# Mutating a nanobody against UDP-glycosyltransferase 83A1-like

The target was UDP-glycosyltransferase 83A1-like, from Poales.

Target sequence: MAAPHVLALPFPAQGHVIPLMQLSHRLVEHGVEVTFVNTEANHALELDAMPADGAGRPPLDGIHLVGVPDGLADGDDRKDIGKLVDALPRHMPGCLEELVRRVEASGGTKISWLIADQGMGWAFEVANKLGIRAACF

Starting nanobody, numbered sequentially: EVQLVESGGGLVQAGGSLGLSCSASGLLFDFVIMGWYRQAPGKQREFVARITSSGRIKYADTVKGRFTISRDNAKNTVYLQMNSLKPEDTAVYYCSSIPFYGFAYWGQGTLVTVSS

Computed backbone of the complex, before any changes:
Amino acid sequence: MAAPHVLALPFPAQGHVIPLMQLSHRLVEHGVEVTFVNTEANHALELDAMPADGAGRPPLDGIHLVGVPDGLADGDDRKDIGKLVDALPRHMPGCLEELVRRVEASGGTKISWLIADQGMGWAFEVANKLGIRAACF
Amino acid sequence: EVQLVESGGGLVQAGGSLGLSCSASGLLFDFVIMGWYRQAPGKQREFVARITSSGRIKYADTVKGRFTISRDNAKNTVYLQMNSLKPEDTAVYYCSSIPFYGFAYWGQGTLVTVSS
Repeated sequence: MAAPHVLALPFPAQGHVIPLMQLSHRLVEHGVEVTFVNTEANHALELDAMPADGAGRPPLDGIHLVGVPDGLADGDDRKDIGKLVDALPRHMPGCLEELVRRVEASGGTKISWLIADQGMGWAFEVANKLGIRAACF
Repeated sequence: EVQLVESGGGLVQAGGSLGLSCSASGLLFDFVIMGWYRQAPGKQREFVARITSSGRIKYADTVKGRFTISRDNAKNTVYLQMNSLKPEDTAVYYCSSIPFYGFAYWGQGTLVTVSS
């Protein structure tokens, strides 16, 4: 039947994102579909660091990379963990709910699991509200 | 499968204008950052402009004030309006979505030639 579809939610700091992306690649290799959440602020930093010659390549089929706002202003220091921890649970839940509904409306496999970084514990309430299962990473 | 298809390229005289568009499919378009890059003959591909899903825009210094990026989420399309074109704007223009960590989606490109 339909393959499972996971929403992957890292804490949006450098040391937290790559391990969950590595897990996401292994999940896709086992037939799991993954929507992987980045923040728009991280994307801007990655643009500045990306080689201009197109070194980037598409992720494996089955990984869907998406970006949402983190709720901080452009000038806010994303290395200030306290500000980030405070802002994420106020602003990101609504964006994630919209994302889950948008994926469902697209006619693809519904998101049935959340895998969230331990620092994103607020997301378990979002999962419960949407009726999806959750695991801590 | 993600597909990005650019159109609108062509030959234009210096000082002229040209509008590019990029039709996207296979993306959750209203949750991705879209951008334009260009590659002149013999040069590396370079950043031109990007627009976030929330509408925040950044331009390369070389195009500020001349180029305008916009998006239409209902049509899954990103645009680049290019005004006051110069011969050094001659390049293949690529539509992109570059979400993070070395991953990127690229179109096949559309050629813009600016003659003096």

All structures and binding effects here were computed rather than observed.

## Trial 1

The nanobody's mutations were valine 32 to threonine, phenylalanine 100 to leucine, tyrosine 101 to arginine and glycine 102 to tyrosine. Val32 in CDR1 had grazed target Leu65. In CDR3, Phe100 had contacted target residues including Met21, Phe36 and Leu65, Tyr101 target Val17 and Glu46, and Gly102 the target's Arg57 backbone.

Relative to the start, the predicted interaction was weaker, so the start remained the working design. No reliable pose emerged to explain why.

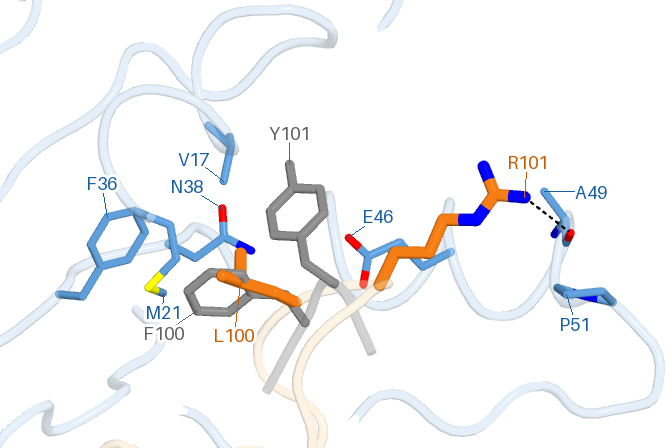
Phenylalanine 100 to leucine and tyrosine 101 to arginine (old side chains gray, new orange), with target Val17, Phe36 and Glu46 in blue. Only one of the repeated predictions is pictured each time, with dashes for its possible hydrogen bonds; the text counts only contacts that most of the models share.

## Trial 2

This trial changed isoleucine 33 to phenylalanine in CDR1 and arginine 56 to phenylalanine in CDR2. Ile33 had touched target His43, and Arg56 had formed a salt bridge with target Asp74.

The pair helped computed binding and entered the working design. Phe33 reached target Thr39, Glu40, His43 and Gly67, while Phe56 lay against target Glu40 and Asp74. Broader packing may have outweighed the lost salt bridge, though neither mutation was isolated.

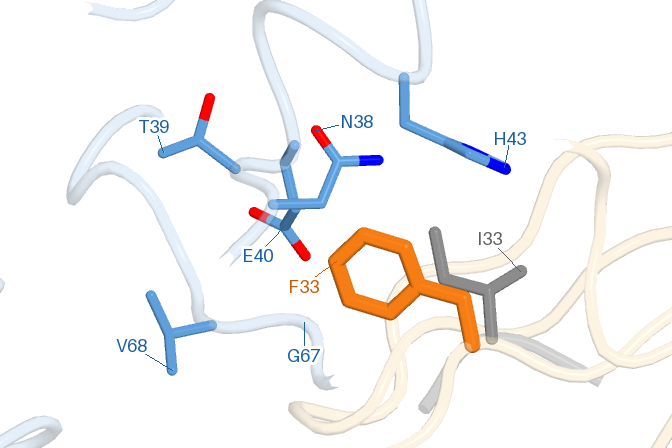
Isoleucine 33 to phenylalanine, with target Thr39, Glu40, His43 and Gly67.

## Trial 3

The mutations were leucine 28 to isoleucine, phenylalanine 31 to isoleucine, tyrosine 101 to serine and phenylalanine 103 to isoleucine. Their contacts had included target Arg102 for Leu28 and Phe31, target Val17 and Ile18 for Tyr101, and target Met21 and Pro59 for Phe103.

If tested, this variant was expected to fall far behind the working design. It could not be placed confidently, perhaps because so much aromatic surface had gone.

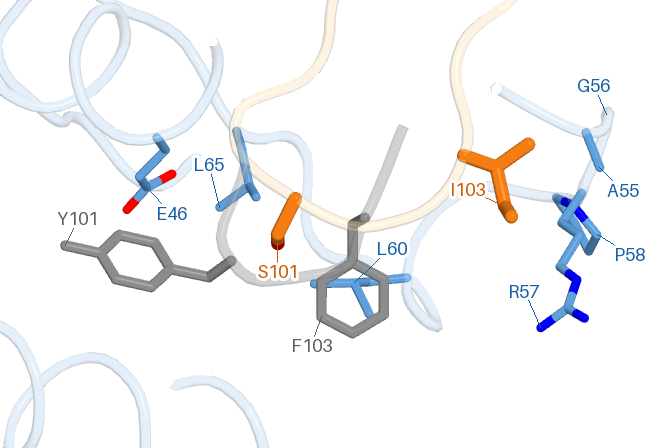
Tyrosine 101 to serine and phenylalanine 103 to isoleucine, with target Glu46, Pro58 and Leu65.

## Trial 4

This trial changed phenylalanine 103 to leucine and tyrosine 105 to leucine. Phe103 had touched target Met21, His25 and Pro59, and Tyr105 had covered target Pro58 and Pro59.

Relative to the working design, the modelled interaction was far weaker. There was no dependable pose, but aromatic faces often suit prolines, and leucines may have been poor substitutes.

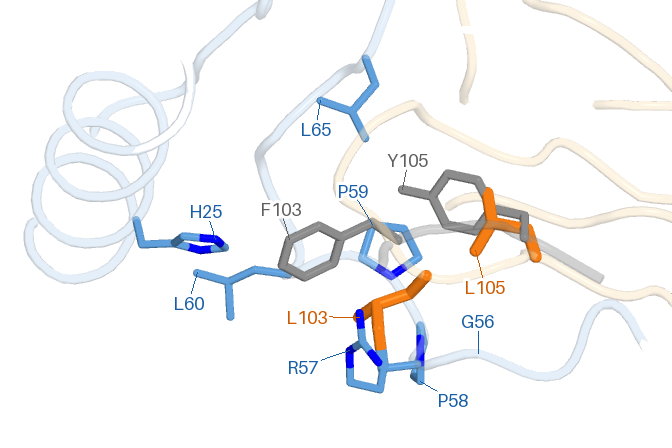
Phenylalanine 103 and tyrosine 105 to leucine, with target His25, Pro58 and Pro59.

## Trial 5

The mutations were phenylalanine 33 to arginine and isoleucine 57 to histidine. Phe33 had packed around target Glu40 and His43, while Ile57 had only brushed target Asp74.

The pair badly hurt predicted binding. Arg33 hydrogen-bonded to the target's His43 backbone and touched its Ala44 and Leu47, while His57 found no stable partner. Losing the ring's packing, along with the hydrogen bond from binder Thr52 to target Glu40, may have been responsible.

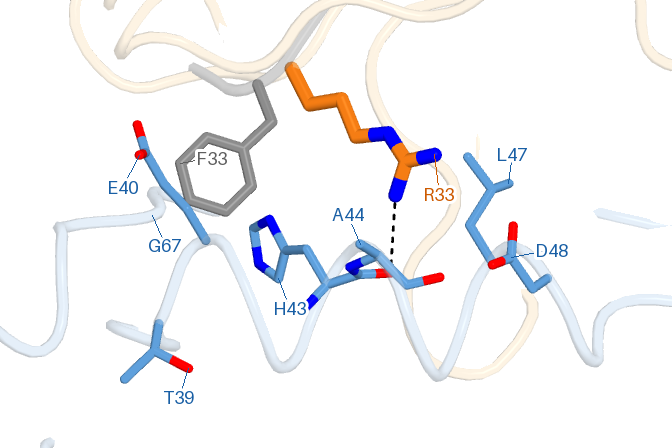
Phenylalanine 33 to arginine, with target Glu40, His43, Ala44 and Leu47.

## Trial 6

This trial changed phenylalanine 56 to arginine, isoleucine 98 to aspartate, proline 99 to leucine and alanine 104 to serine. Phe56 had touched target Glu40 and Asp74, Ile98 target His43, and Ala104 the target's Arg57 backbone. Pro99 had made only glancing contacts.

The variant was predicted to come out ahead and became the working design. Arg56 formed salt bridges with target Glu40 and Asp74, and Leu99 reached target Pro59 and Leu65. Asp98 contacted target His43 and Leu47, and Ser104 added target Gly56. Charge pairing and hydrophobic packing plausibly helped, but their contributions could not be separated.

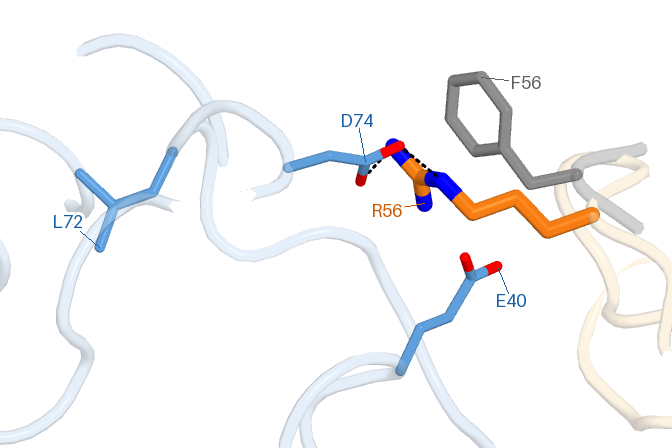
Phenylalanine 56 to arginine, with target Glu40, Leu72 and Asp74.

## Trial 7

The mutations were tyrosine 101 to histidine and tyrosine 105 to methionine. Tyr101 had rested against target Val17, Ile18 and Met21, and Tyr105 against target Pro58 and Pro59.

Compared with the working design, the predicted interaction was much weaker. Of those partners, His101 kept only Met21 and Met105 only Pro58, suggesting poorer coverage of nonpolar surface.

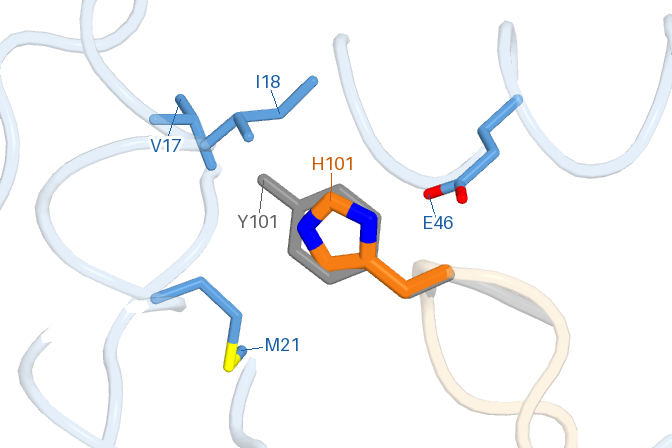
Tyrosine 101 to histidine, with target Val17, Ile18, Met21 and Glu46.

## Trial 8

This trial changed serine 54 to asparagine and phenylalanine 100 to tyrosine. Ser54 had hydrogen-bonded to target Glu40, and Phe100 had sat among target Phe36, Asn38, His43 and Leu65.

Computed binding suffered greatly. Tyr100 added target Met21 and Glu46, but its backbone hydrogen bond to target His43 disappeared, as did that from position 54 to target Glu40. The extra hydroxyl may have fitted poorly, although Asn54 could also have been responsible.

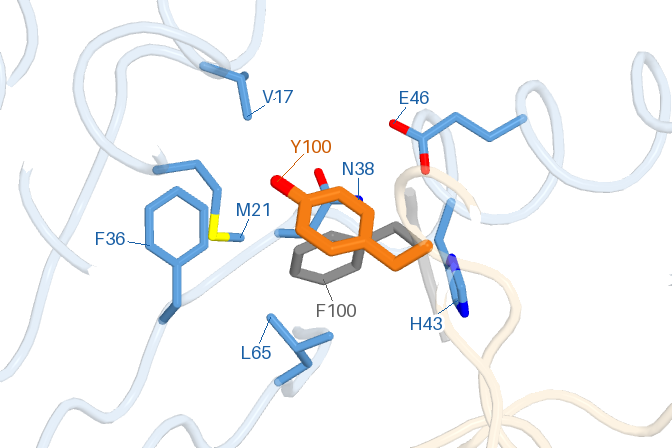
Phenylalanine 100 to tyrosine, with target Met21, Phe36, His43 and Leu65.

## Trial 9

The mutations were serine 53 to proline and tyrosine 101 to leucine. Ser53 had hydrogen-bonded to target Glu40, and Tyr101 had covered target Val17, Ile18 and Met21.

If tested, the pair was expected to finish about level with the working design, and it was not kept. Pro53 leaned on target Glu40, which gained a hydrogen bond from binder Thr52. Leu101 retained the same contacts as His101 in trial 7, so either losing target Val17 and Ile18 cost little or Pro53 compensated.

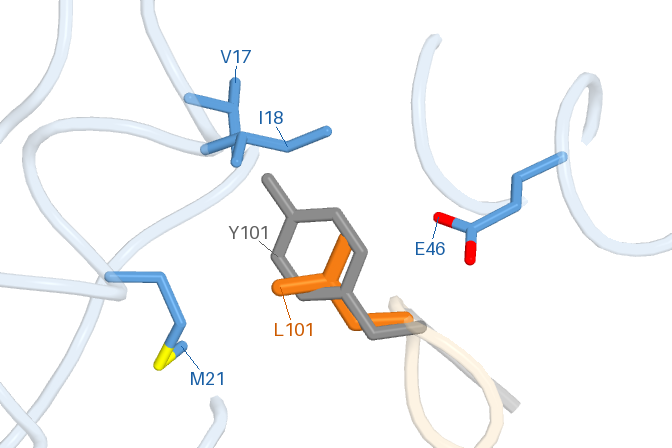
Tyrosine 101 to leucine, with target Val17, Ile18, Met21 and Glu46.

## Trial 10

This trial changed phenylalanine 100 to leucine and serine 104 to isoleucine. Phe100 had lain beside target Phe36 and His43, and Ser104 had shared a backbone hydrogen bond with target Arg57.

Relative to the working design, the modelled interaction weakened sharply. Leu100 lost target His43, and Ile104 touched target Met50 instead of Gly56 and Arg57. The CDR3 loop was probably less well anchored.

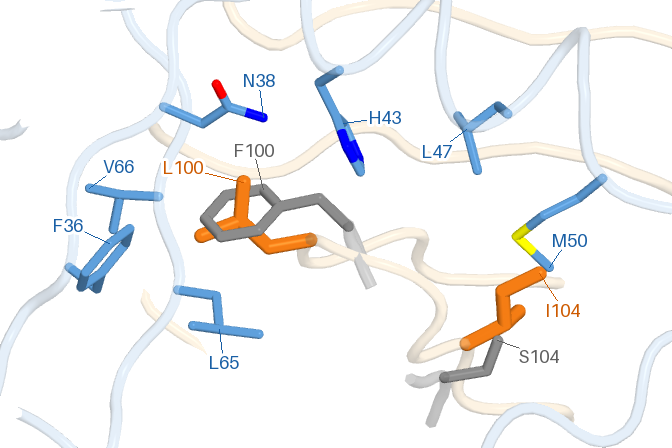
Phenylalanine 100 to leucine and serine 104 to isoleucine, with target Phe36, His43 and Met50.

## Trial 11

The mutations were leucine 99 to isoleucine and phenylalanine 100 to tyrosine. Both old residues had touched target Leu65.

The pair severely hurt predicted binding. Ile99 kept leucine's contacts, but Tyr100 lost target Phe36, His43 and Leu65, and binder Tyr101 lost its backbone bond to target Glu46. Together with trial 8, this suggested that a hydroxyl suited position 100 poorly.

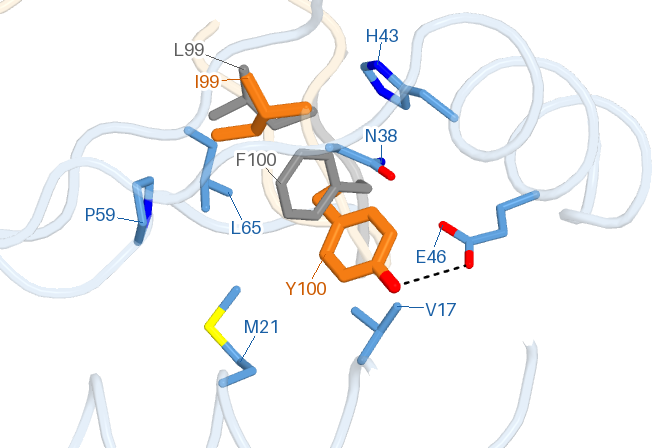
Leucine 99 to isoleucine and phenylalanine 100 to tyrosine, with target Glu46, Pro59 and Leu65.

## Trial 12

This trial changed serine 104 to phenylalanine and tyrosine 105 to histidine. The old residues had lined the target loop from Gly56 to Pro59.

The variant was expected to trail the working design by a wide margin. Phe104 added target Leu47 and Met50, and His105 kept both target prolines, so these contacts did not explain the result. Binder Trp106 lost its hydrogen bond to target Gly56, possibly through crowding.

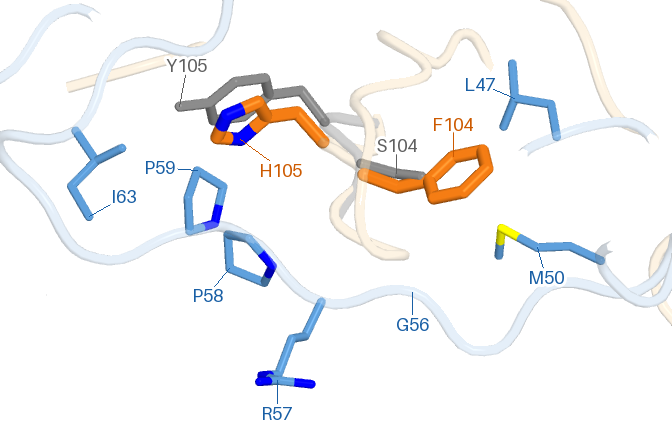
Serine 104 to phenylalanine and tyrosine 105 to histidine, with target Met50, Pro58 and Pro59.

## Trial 13

The mutations were phenylalanine 31 to leucine, serine 53 to alanine, serine 54 to alanine and phenylalanine 100 to isoleucine. Phe31 had packed around target Val66 and Leu99, both serines had bonded to target Glu40, and Phe100 had adjoined target Phe36.

Against the working design, the computed interaction was far weaker. No trustworthy pose was found, and the lost rings or hydroxyls could each have mattered.

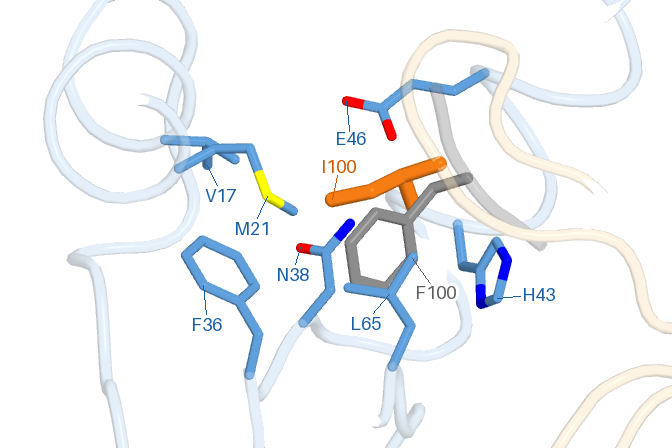
Phenylalanine 100 to isoleucine, with target Phe36, Asn38, His43 and Leu65.

## Trial 14

This trial changed aspartate 30 to glutamate and serine 53 to leucine. Asp30 had formed a salt bridge with target Arg102, and Ser53 a hydrogen bond with target Glu40.

The pair helped predicted binding and joined the working design. The longer Glu30 kept the bridge and also packed against that arginine. Leu53 contacted target Glu40, Gly67 and Val68, while binder Thr52 took over a hydrogen bond to the same glutamate. The likely benefit was added packing with polar partners still satisfied.

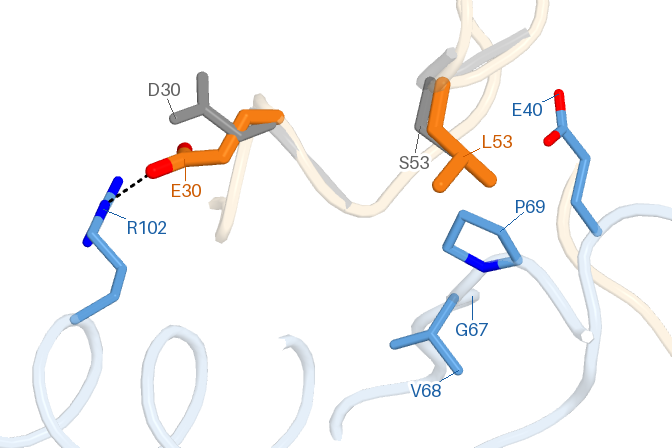
Serine 53 to leucine and aspartate 30 to glutamate, with target Glu40, Val68 and Arg102.

## Trial 15

The mutations were phenylalanine 31 to histidine, valine 32 to alanine, leucine 99 to glutamine and tyrosine 105 to leucine. Phe31 had touched target Val66, Glu98, Leu99 and Arg102, and Val32 had skimmed target Leu65. Binder Leu99 and Tyr105 had both contacted target Pro59.

If tested, the variant was expected to land well behind the working design. His31 lost target Glu98 and Arg102, Gln99 scarcely reached the target, and Ala32 and Leu105 made no lasting contact. Reduced hydrophobic packing probably caused the large drop.

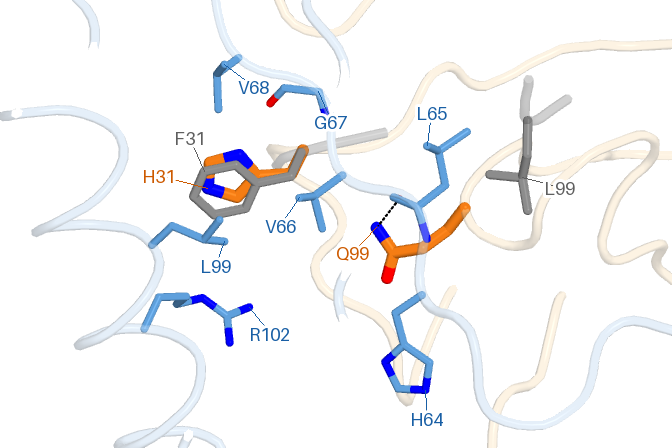
Phenylalanine 31 to histidine and leucine 99 to glutamine, with target Leu65, Val66 and Arg102.

## What the predictions favored

The best design came from trial 14. It had a confidently modelled interface and was predicted to bind far better than the start. It carried Glu30, Phe33, Leu53, Asp98, Leu99 and Ser104, with Arg56 restored.

Final sequence: EVQLVESGGGLVQAGGSLGLSCSASGLLFEFVFMGWYRQAPGKQREFVARITLSGRIKYADTVKGRFTISRDNAKNTVYLQMNSLKPEDTAVYYCSSDLFYGFSYWGQGTLVTVSS

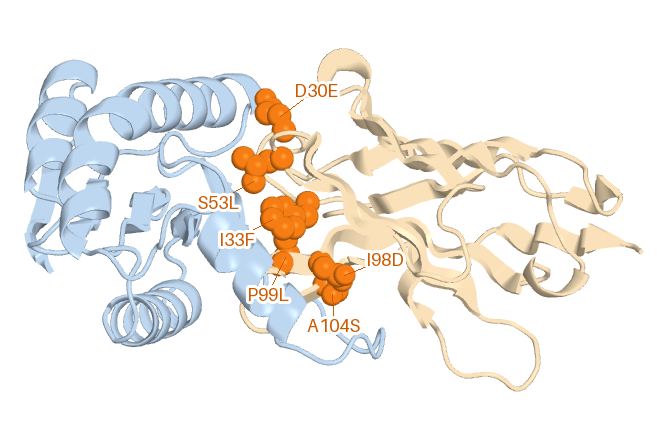
The final complex, with the target pale blue, the binder pale orange and side chains that differ from the start as orange spheres.

Because mutations always came in groups, preferences at single positions remained inferences. In CDR1, the predictions favored an acid at 30 facing target Arg102, Phe31 against target Val66 and Leu99, and Phe33 on the target helix around His43. In CDR2, they favored hydroxyls at 52 and 54 for target Glu40, nonpolar Leu53 between them, and basic Arg56 and Lys58 opposite target Asp74 and Asp48.

In CDR3, they favored Leu99 and Phe100 around target Leu65, aromatic rings at 103 and 105 over target Pro58 and Pro59, and a small residue at 104 whose backbone paired with target Arg57. Position 101 appeared to accept tyrosine or leucine near target Met21. The changes to avoid were those recurring in poorly predicted variants: replacing Phe100, even with tyrosine, giving up Phe31, Phe103 or Tyr105, and putting a bulky side chain at 104.